Student: How does a binder grip a surface that mixes positive charges with aromatic rings? That is the problem on this YtkA-like domain-containing protein from Epsilonproteobacteria, and the binder is a nanobody.

Target: MKKIASMLLFLFLIGSTLQGAGFEKHGQVGDLHIDITSKKSLVKGLNDLTIQITKDGKYLNDAKVIFKVFMPQMPGMPYMEDKKKAKFIKDGKYIVKVNFSMRGTWQIRVYITTKDGEKYLYKSSVNI

Starting nanobody: EVQLVESGGGLVQAGGSLRLSCVASGITLGNYELAWYRQPPGNERDWVATIYEDITVYADSVKGRFTVSRDNAKNTLYLQMNSLEPEDTATYYCWDDRRQIWGQGTLVTVSS

Modelled complex:
């Protein structure tokens, strides 16, 4: 009984220390595939997000990417929004730091303009 | 009370043009995200166009034919629809993304 209890506790501790919670959301708009990820679960406050974009299976490296999060206006609450231009780093990846200023359901809007002027809007939501 | 009221729908021949208006009351539209959607008979609502600040985005099926714009002095969102086709037949709805509210709809029928 003591050996079994120790092994269960050990496995639980290893699982807890080796597994980080993360965020990922996958989507498609037109000929774009969009992956939004974070290393940690999203929290109230500032969050670092990576947006990876491919077009026809190739990394989209030269796009303008605007990332907006907002909570719809509700009775008795102010409208809350955070909008940032994401910074290209490499391999179709764009990084942004966004503020989820309160808990609840937030809407995500990603506005993408390609070098040749094509425009895309990806819509999603997340619970914080 | 906040309301969005669409107008300008009607019957038009293929190849024709219409301009839809969506007048807001109880809110100022400003530069917030606004959109047009349409619901073809017997189908779900489909996105048509979005305007956010100076950014406009269109569904592939309407690019080059439809233009979304707004006039903040009139608190009005517009959809200019040119080169209309029978598949454009739908009830057209204005959408305020900030408040997540729909307008009442205006019917557009395009005959061949």
């Amino acid at each position: 009984m003591k050996k079994i209890a120790s092994m269960l506790l050990f496995l639980f501790l290893i699982g807890s220390t080796l597994q980080g919670a993360g965020f990922e959301k996958h989507g498609q708009v037109g000929d774009l595939h969009i992956d939004i990820t974070s290393k940690k679960s999203l929290v109230k406050g500032l969050n670092d997000l990576t947006i990876q974009i491919t077009k026809d299976g190739k990394y989209l490296n030269d796009a303008k990417v605007i990332f907006k999060v907002f909570m719809p206006q509700m009775p008795g609450m102010p409208y809350m929004e955070d909008k940032k231009k994401a910074k290209f780093i490499k391999d179709g990846k764009y990084i942004v730091k966004v503020n989820f200023s309160m808990r609840g359901t937030w809407q995500i809007r990603v506005y993408i303009t390609t070098k040749d002027g094509e425009k895309y809007l990806y819509k999603s939501s997340v619970n914080i | 009370e906040v309301q969005l009221v669409e107008s300008g729908g009607g019957l038009v021949q293929a190849g024709g043009s219409l301009r839809l208006s969506c007048v807001a009351s109880g809110i100022t539209l400003g530069n917030y995200e606004l959109a047009w959607y349409r619901q073809p008979p017997g189908n779900e609502r489909d996105w048509v166009a979005t305007i956010y600040e100076d950014i406009t985005v269109y569904a592939d099926s309407v690019k080059g034919r439809f233009t979304v714009s707004r006039d903040n002095a009139k608190n009005t969102l517009y959809l200019q629809m040119n080169s209309l086709e029978p598949e454009d037949t739908a009830t057209y709805y204005c959408w305020d993304d900030r408040r997540q509210i729909w307008g009442q709809g205006t019917l557009v029928t395009v005959s061949s």

Tutor: Charges need partners to repay the water they lose on burial, while rings offer nonpolar surface. Every structure and binding effect we discuss is computed, not measured. Numbering runs sequentially along each chain, without an antibody scheme.

The target's strands present K68, K83, R109, K119 and K123 alongside F70, Y111 and L121, while its loops supply P72, Q73 and Y79. Initially, the nanobody's E33, E53 and D97 form salt bridges, its CDR2 loop lies across target Y111, and its CDR3 meets the target's loops.

Student: Each round mutates the running best. What does Y52→M/E53→D, both in CDR2, do to the starting nanobody?

Tutor: It gives a better predicted binder, which becomes the running best. M52 still packs against target K83 and Y111, but gives up the tyrosine's contact with K68 and hydrogen bond to E81. The shorter D53 keeps the salt bridge to K83. Binder V57 gains contact with target Y111, while binder E33 loses its bridge to K123. Flexible methionine may settle more easily here, but neither mutation is tested alone.

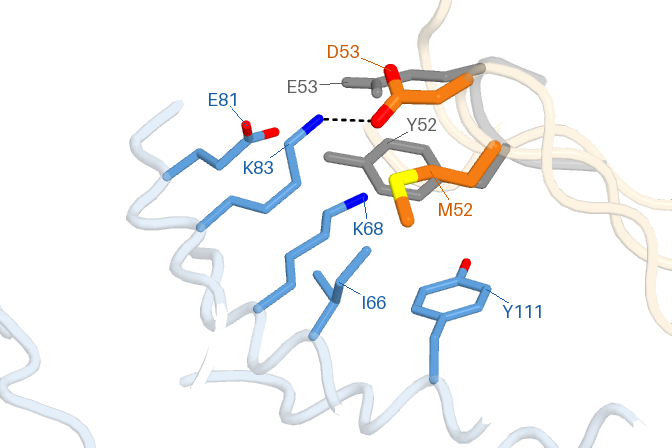
Y52→M/E53→D near target K68, E81, K83 and Y111, with old side chains gray, new ones orange and target residues blue. In every panel, a dashed line is a polar contact in that particular model; the text goes by what most predictions agree on, which may be fewer bonds.

Student: What about M52→F/D97→S?

Tutor: That is far inferior by the score. F52 retains the methionine's contacts and adds target K68, though binder V57 leaves Y111. In CDR3, S97 still touches target F70 but has no charge to pair with R109. Losing that salt bridge is a plausible cost.

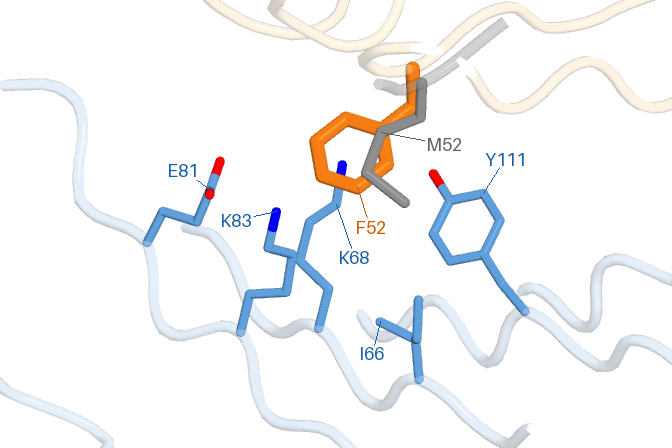
M52→F among target I66, K68, K83 and Y111.

Student: And Y32→L/D53→K?

Tutor: A much poorer predicted binder results. In CDR1, Y32 rests against target Y79, whereas L32 finds no steady partner. K53 replaces an acid paired with target K83 by a like charge, which probably repels it. Binder E33 also loses target R109, and binder I55 loses Y111.

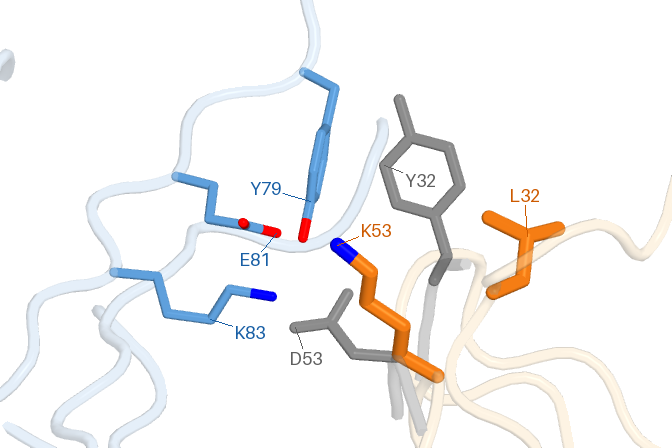
Y32→L/D53→K with target Y79, E81 and K83.

Student: How does E33→F/D53→Y fare?

Tutor: It is far inferior by the score, and the nanobody cannot be placed reliably. In the running best, CDR1's E33 bridges target K68 and R109 and hydrogen-bonds to Y111, while D53 pairs with K83. Neutral rings cannot replace those charge pairs.

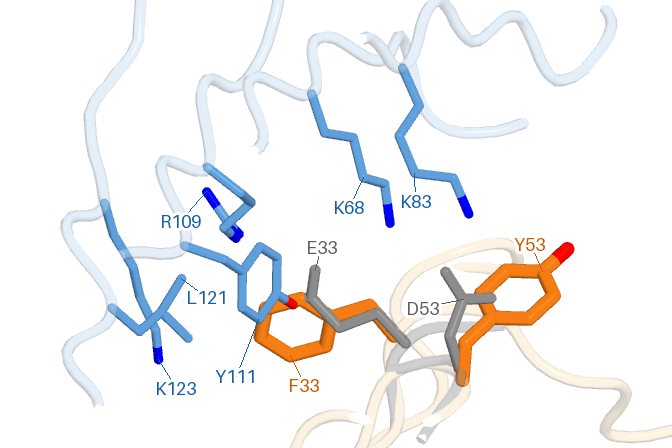
E33→F/D53→Y laid onto the earlier pose, near target K68, K83, R109 and Y111.

Student: Suppose we make T50→I/V57→F/D97→E/R99→Y.

Tutor: The variant is a far poorer predicted binder. In CDR2, I50 only grazes target L121, which threonine packs against, and F57 keeps Y111 and K119 but loses Y120 and L121. In CDR3, E97 adds a bridge to target K68, while Y99 drops the hydrogen bond to Q73. Binder E33 and I55 lose contacts too. The bulkier side chains may fit badly, but four mutations share the result.

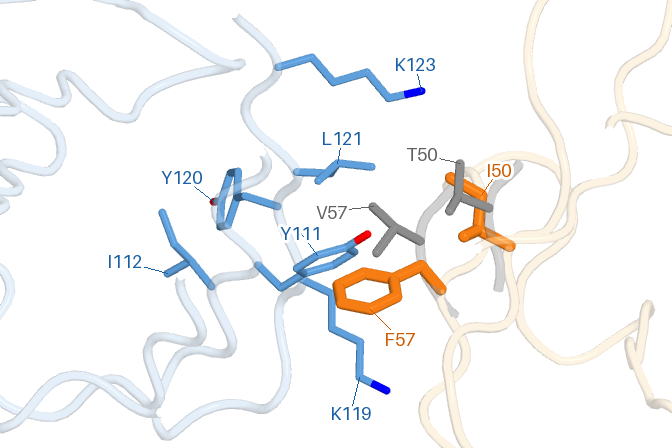
V57→F and T50→I beside target Y111, K119, Y120 and L121.

Student: What happens with M52→S/R98→M?

Tutor: By the score it is far inferior, with no dependable pose. Serine is probably too small to cover target K83 and Y111 as M52 does. R98 lies against target Y79 and forms a backbone-to-backbone hydrogen bond with Q73. Methionine could in principle keep that bond, but either mutation might unsettle the fit.

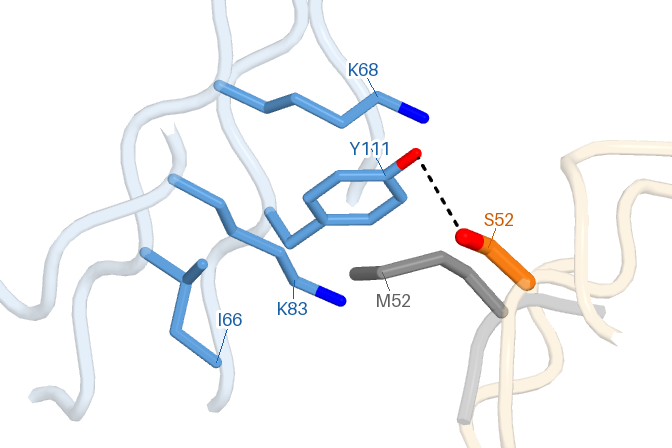
M52→S near target I66, K68, K83 and Y111.

Student: And E33→I/Q100→W?

Tutor: This too is a much poorer predicted binder, whose position is uncertain. Isoleucine offers neither E33's charge nor its hydrogen bond to target Y111. Tryptophan meanwhile adds bulk where CDR3's Q100 meets target P72.

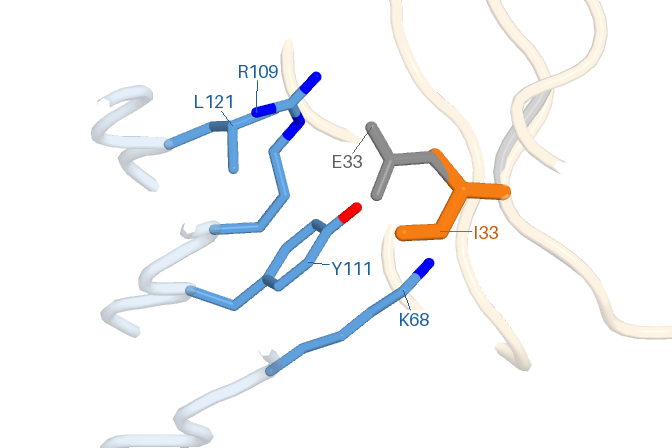
E33→I laid onto the earlier pose, among target K68, R109, Y111 and L121.

Student: What comes of E33→Y/R98→N/R99→L/Q100→R?

Tutor: The design is far inferior by the score and has no trustworthy placement. It removes the acid facing target K68 and R109 while replacing three CDR3 residues that meet target P72, Q73 and Y79. We cannot apportion the damage.

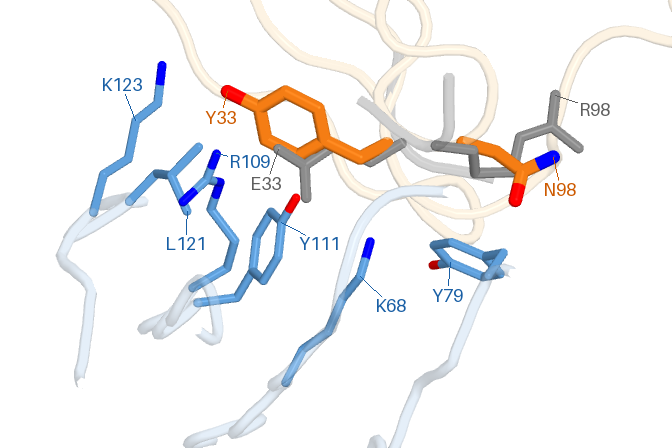
E33→Y and R98→N laid onto the earlier pose, with target K68, Y79 and R109.

Student: Consider E33→L/D53→G.

Tutor: It makes a far poorer predicted binder, again without a reliable pose. Leucine is roughly glutamate's size but uncharged, and glycine has no side chain to reach target K83. The lysines and arginine facing these positions would lose their acidic partners.

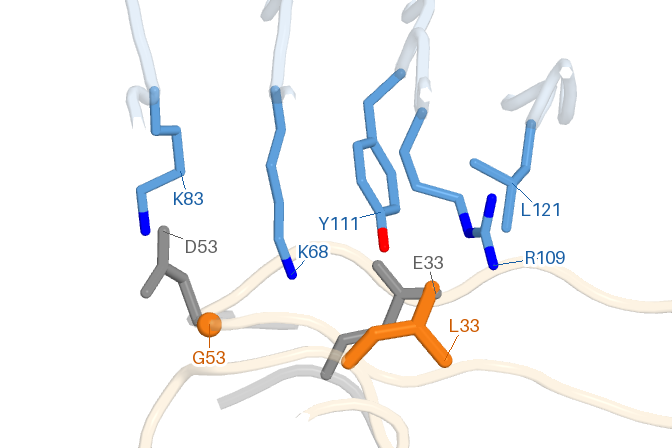
E33→L/D53→G laid onto the earlier pose, near target K68, K83 and R109.

Student: How about E33→D/R98→Y?

Tutor: That pair is far inferior by the score, and the pose is unresolved. Aspartate keeps the charge but is one carbon shorter, so it may not reach target K68, R109 and Y111 together. The simultaneous change at 98, beside target Q73 and Y79, leaves that tentative.

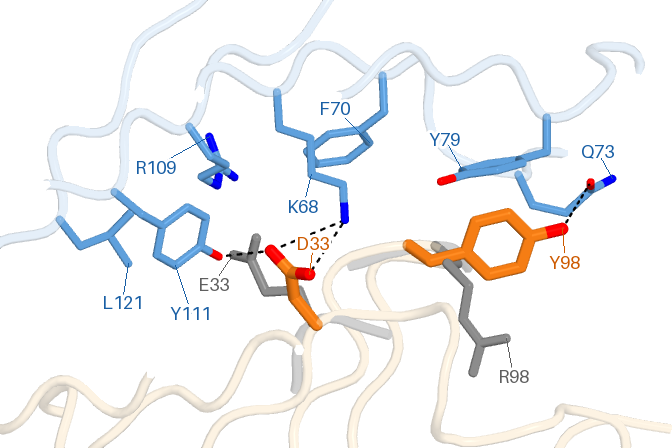
E33→D/R98→Y with target K68, Q73, Y79, R109 and Y111.

Student: And E33→L/D53→M?

Tutor: We get a much poorer predicted binder with no settled position. Methionine has the length to reach target K83, but neither it nor leucine can form a salt bridge. Nonpolar bulk seems an inadequate substitute for this pair of acids.

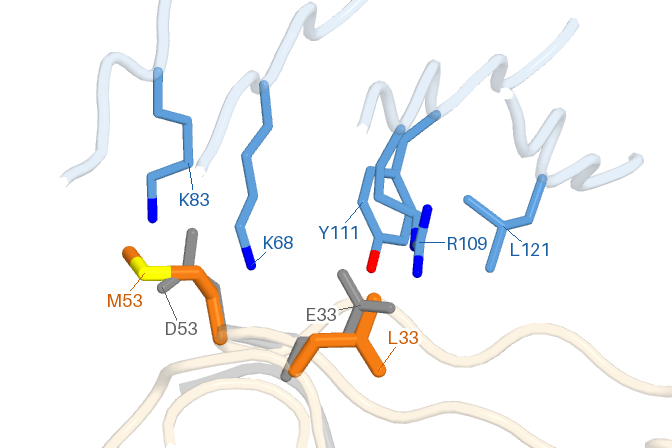
E33→L/D53→M laid onto the earlier pose, near target K68, K83 and R109.

Student: What does T50→W/I55→D do in CDR2?

Tutor: It leaves the design far inferior by the score. W50 adds target Y111 to its L121 contact, and D55 trades packing on Y111 for a salt bridge to K119. The pose shifts: binder E33 and D97 gain bridges to target K123, and binder R98 to E81, while E33 loses K68 and M52 loses K83. Extra salt bridges apparently need not compensate for a disturbed fit.

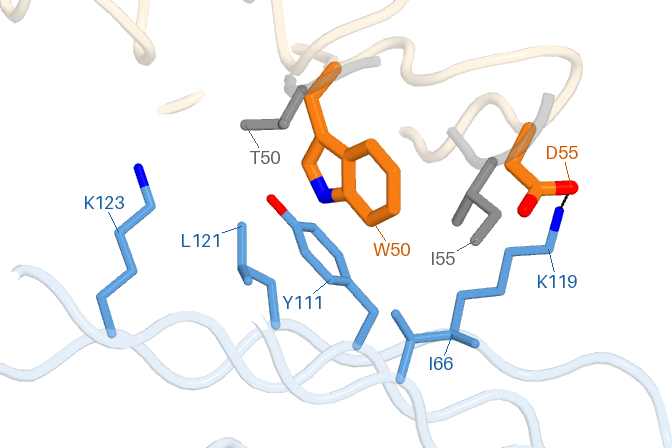
T50→W/I55→D beside target Y111, K119 and L121.

Student: And D97→E/R98→Y in CDR3?

Tutor: The result is a far poorer predicted binder. Yet E97 keeps target F70 and the bridge to R109, and Y98 keeps Y79 and the backbone bond to Q73. Only binder V57's contact with target Y111 disappears, so the contacts hardly explain the drop. Since Y98 permits a pose here, suspicion for the lost pose of E33→D/R98→Y falls more on D33.

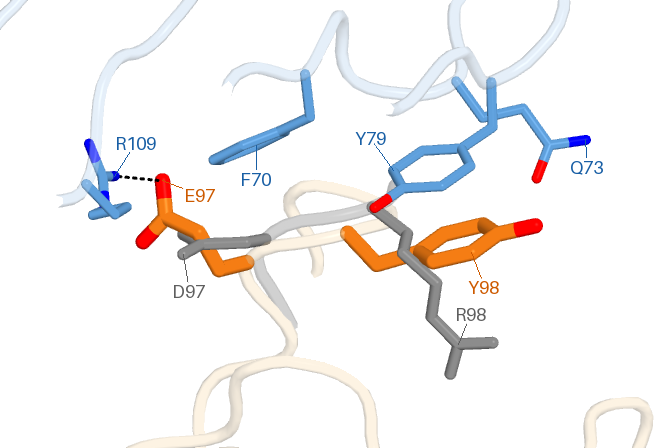
D97→E/R98→Y with target F70, Q73, Y79 and R109.

Student: What about L34→M/T56→K?

Tutor: This one is superior by the score and becomes the running best. Neither residue at CDR1 position 34 steadily touches the target, and either one at CDR2 position 56 merely brushes target K119. Binder E33 exchanges its bridge to target R109 for one to K123, and binder V57 leaves Y111. The benefit may be indirect; the contacts do not account for it.

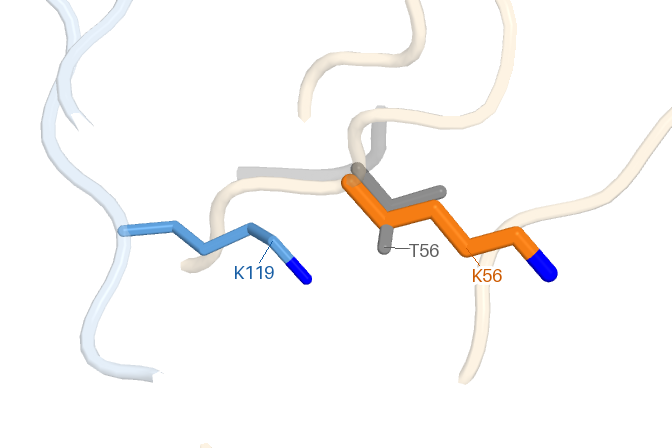
T56→K beside target K119.

Student: From there, how does E33→D/D97→Y fare?

Tutor: It is a much poorer predicted binder and cannot be positioned with confidence. The acid now bridging target K68 and K123 is shortened, and the one paired with R109 is removed. A ring at 97 might suit target F70, but cannot balance the arginine's charge.

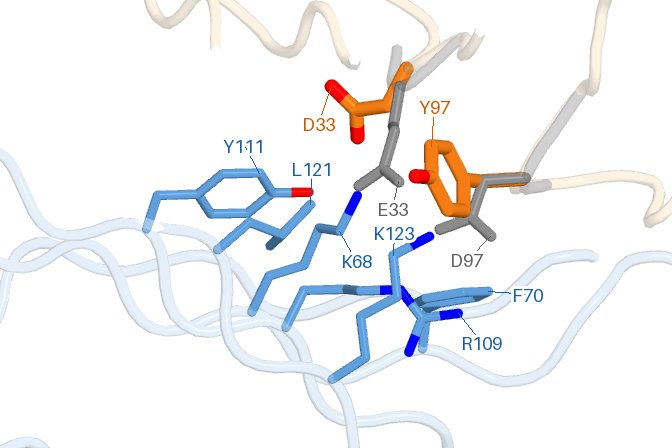
E33→D/D97→Y laid onto the earlier pose, near target K68, F70, R109 and K123.

Student: And E33→I/D97→E?

Tutor: Far inferior by the score, it also lacks a credible pose. E97 retains its charge and permits a pose in earlier rounds, so the likelier cause is I33, which cannot bridge target K68 and K123 or hydrogen-bond to Y111.

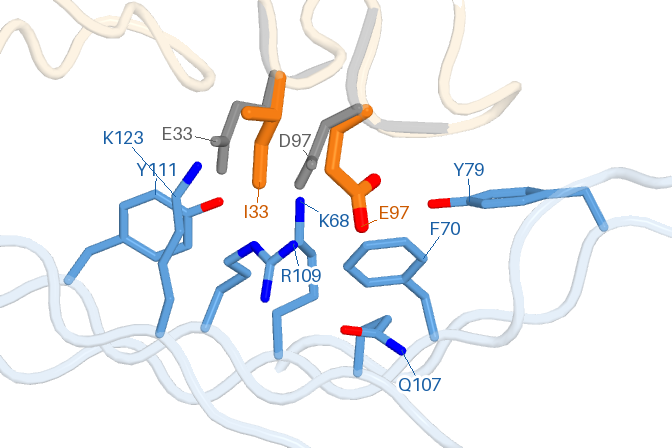
E33→I/D97→E laid onto the earlier pose, with target K68, R109, Y111 and K123.

Student: What follows from M52→F/D53→E/I55→W/K56→T, all in CDR2?

Tutor: A better predicted binder, and the new running best. Isoleucine at 55 touches target Y111 and K119; tryptophan adds Y120 and L121 and hydrogen-bonds to T113. F52 keeps target K83 and Y111, E53 keeps the K83 bridge, and T56 makes a backbone hydrogen bond to K119. Binder D97 gains a bridge to target K123, while framework Y37 loses its hydrogen bond there and binder V57 releases Y120 and L121.

W55's broad contact is an attractive explanation, though it is not isolated. F52's presence here also suggests that S97 is the trouble in M52→F/D97→S.

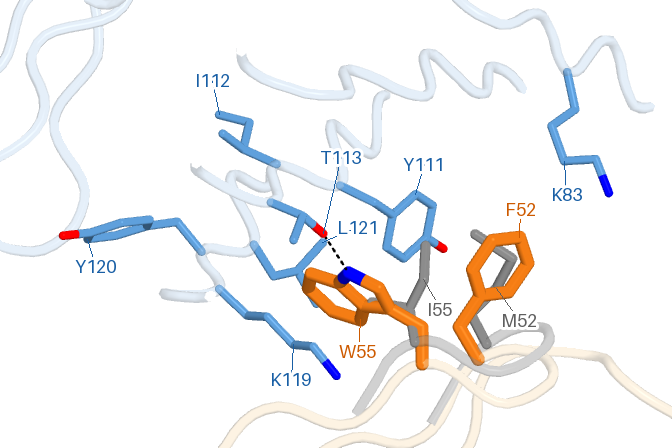
I55→W and M52→F against target K83, Y111, T113, K119, Y120 and L121.

Student: And R99→N/Q100→D?

Tutor: That is far inferior by the score, with no convincing placement. R99 packs against target Q73, and Q100 against P72. The shorter replacements may fail to reach that loop, or may reshape CDR3.

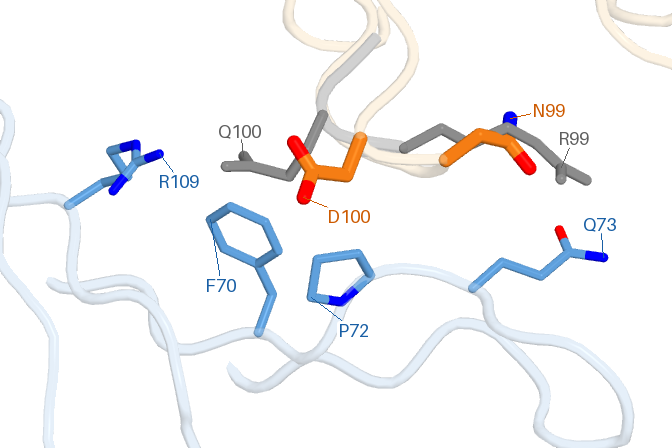
R99→N/Q100→D near target F70, P72, Q73 and R109.

Student: Which design is best overall, and what does this target want?

Tutor: The one from M52→F/D53→E/I55→W/K56→T. It is a far better predicted binder than the start, with a confidently modelled interface. Positions 53 and 56 have reverted, leaving L34→M/Y52→F/I55→W as the net change.

Final nanobody: EVQLVESGGGLVQAGGSLRLSCVASGITLGNYEMAWYRQPPGNERDWVATIFEDWTVYADSVKGRFTVSRDNAKNTLYLQMNSLEPEDTATYYCWDDRRQIWGQGTLVTVSS

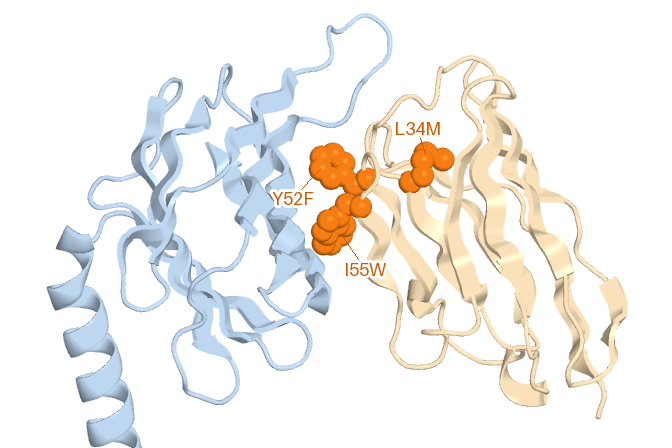
The final complex, target pale blue and binder pale orange, with side chains that differ from the start as orange spheres.

Tutor: The predictions favor three binder acids facing the target's positive charges. Glutamate at 33 ends up bonded to target Y111 and K123; every variant replacing it loses a reliable pose, although all carry other mutations. Position 53 accepts either acid opposite target K83, and 97 favors aspartate opposite R109 and K123.

Between the charges, they favor phenylalanine or methionine at binder 52 and tryptophan at 55, covering target Y111 and its neighbors, with the compact T50 and V57 alongside. Binder Y32, R98, R99 and Q100 are best kept against the target's loops. They disfavor combinations that remove the acids, shorten 33, enlarge 50 or rework CDR3, even when those add salt bridges elsewhere.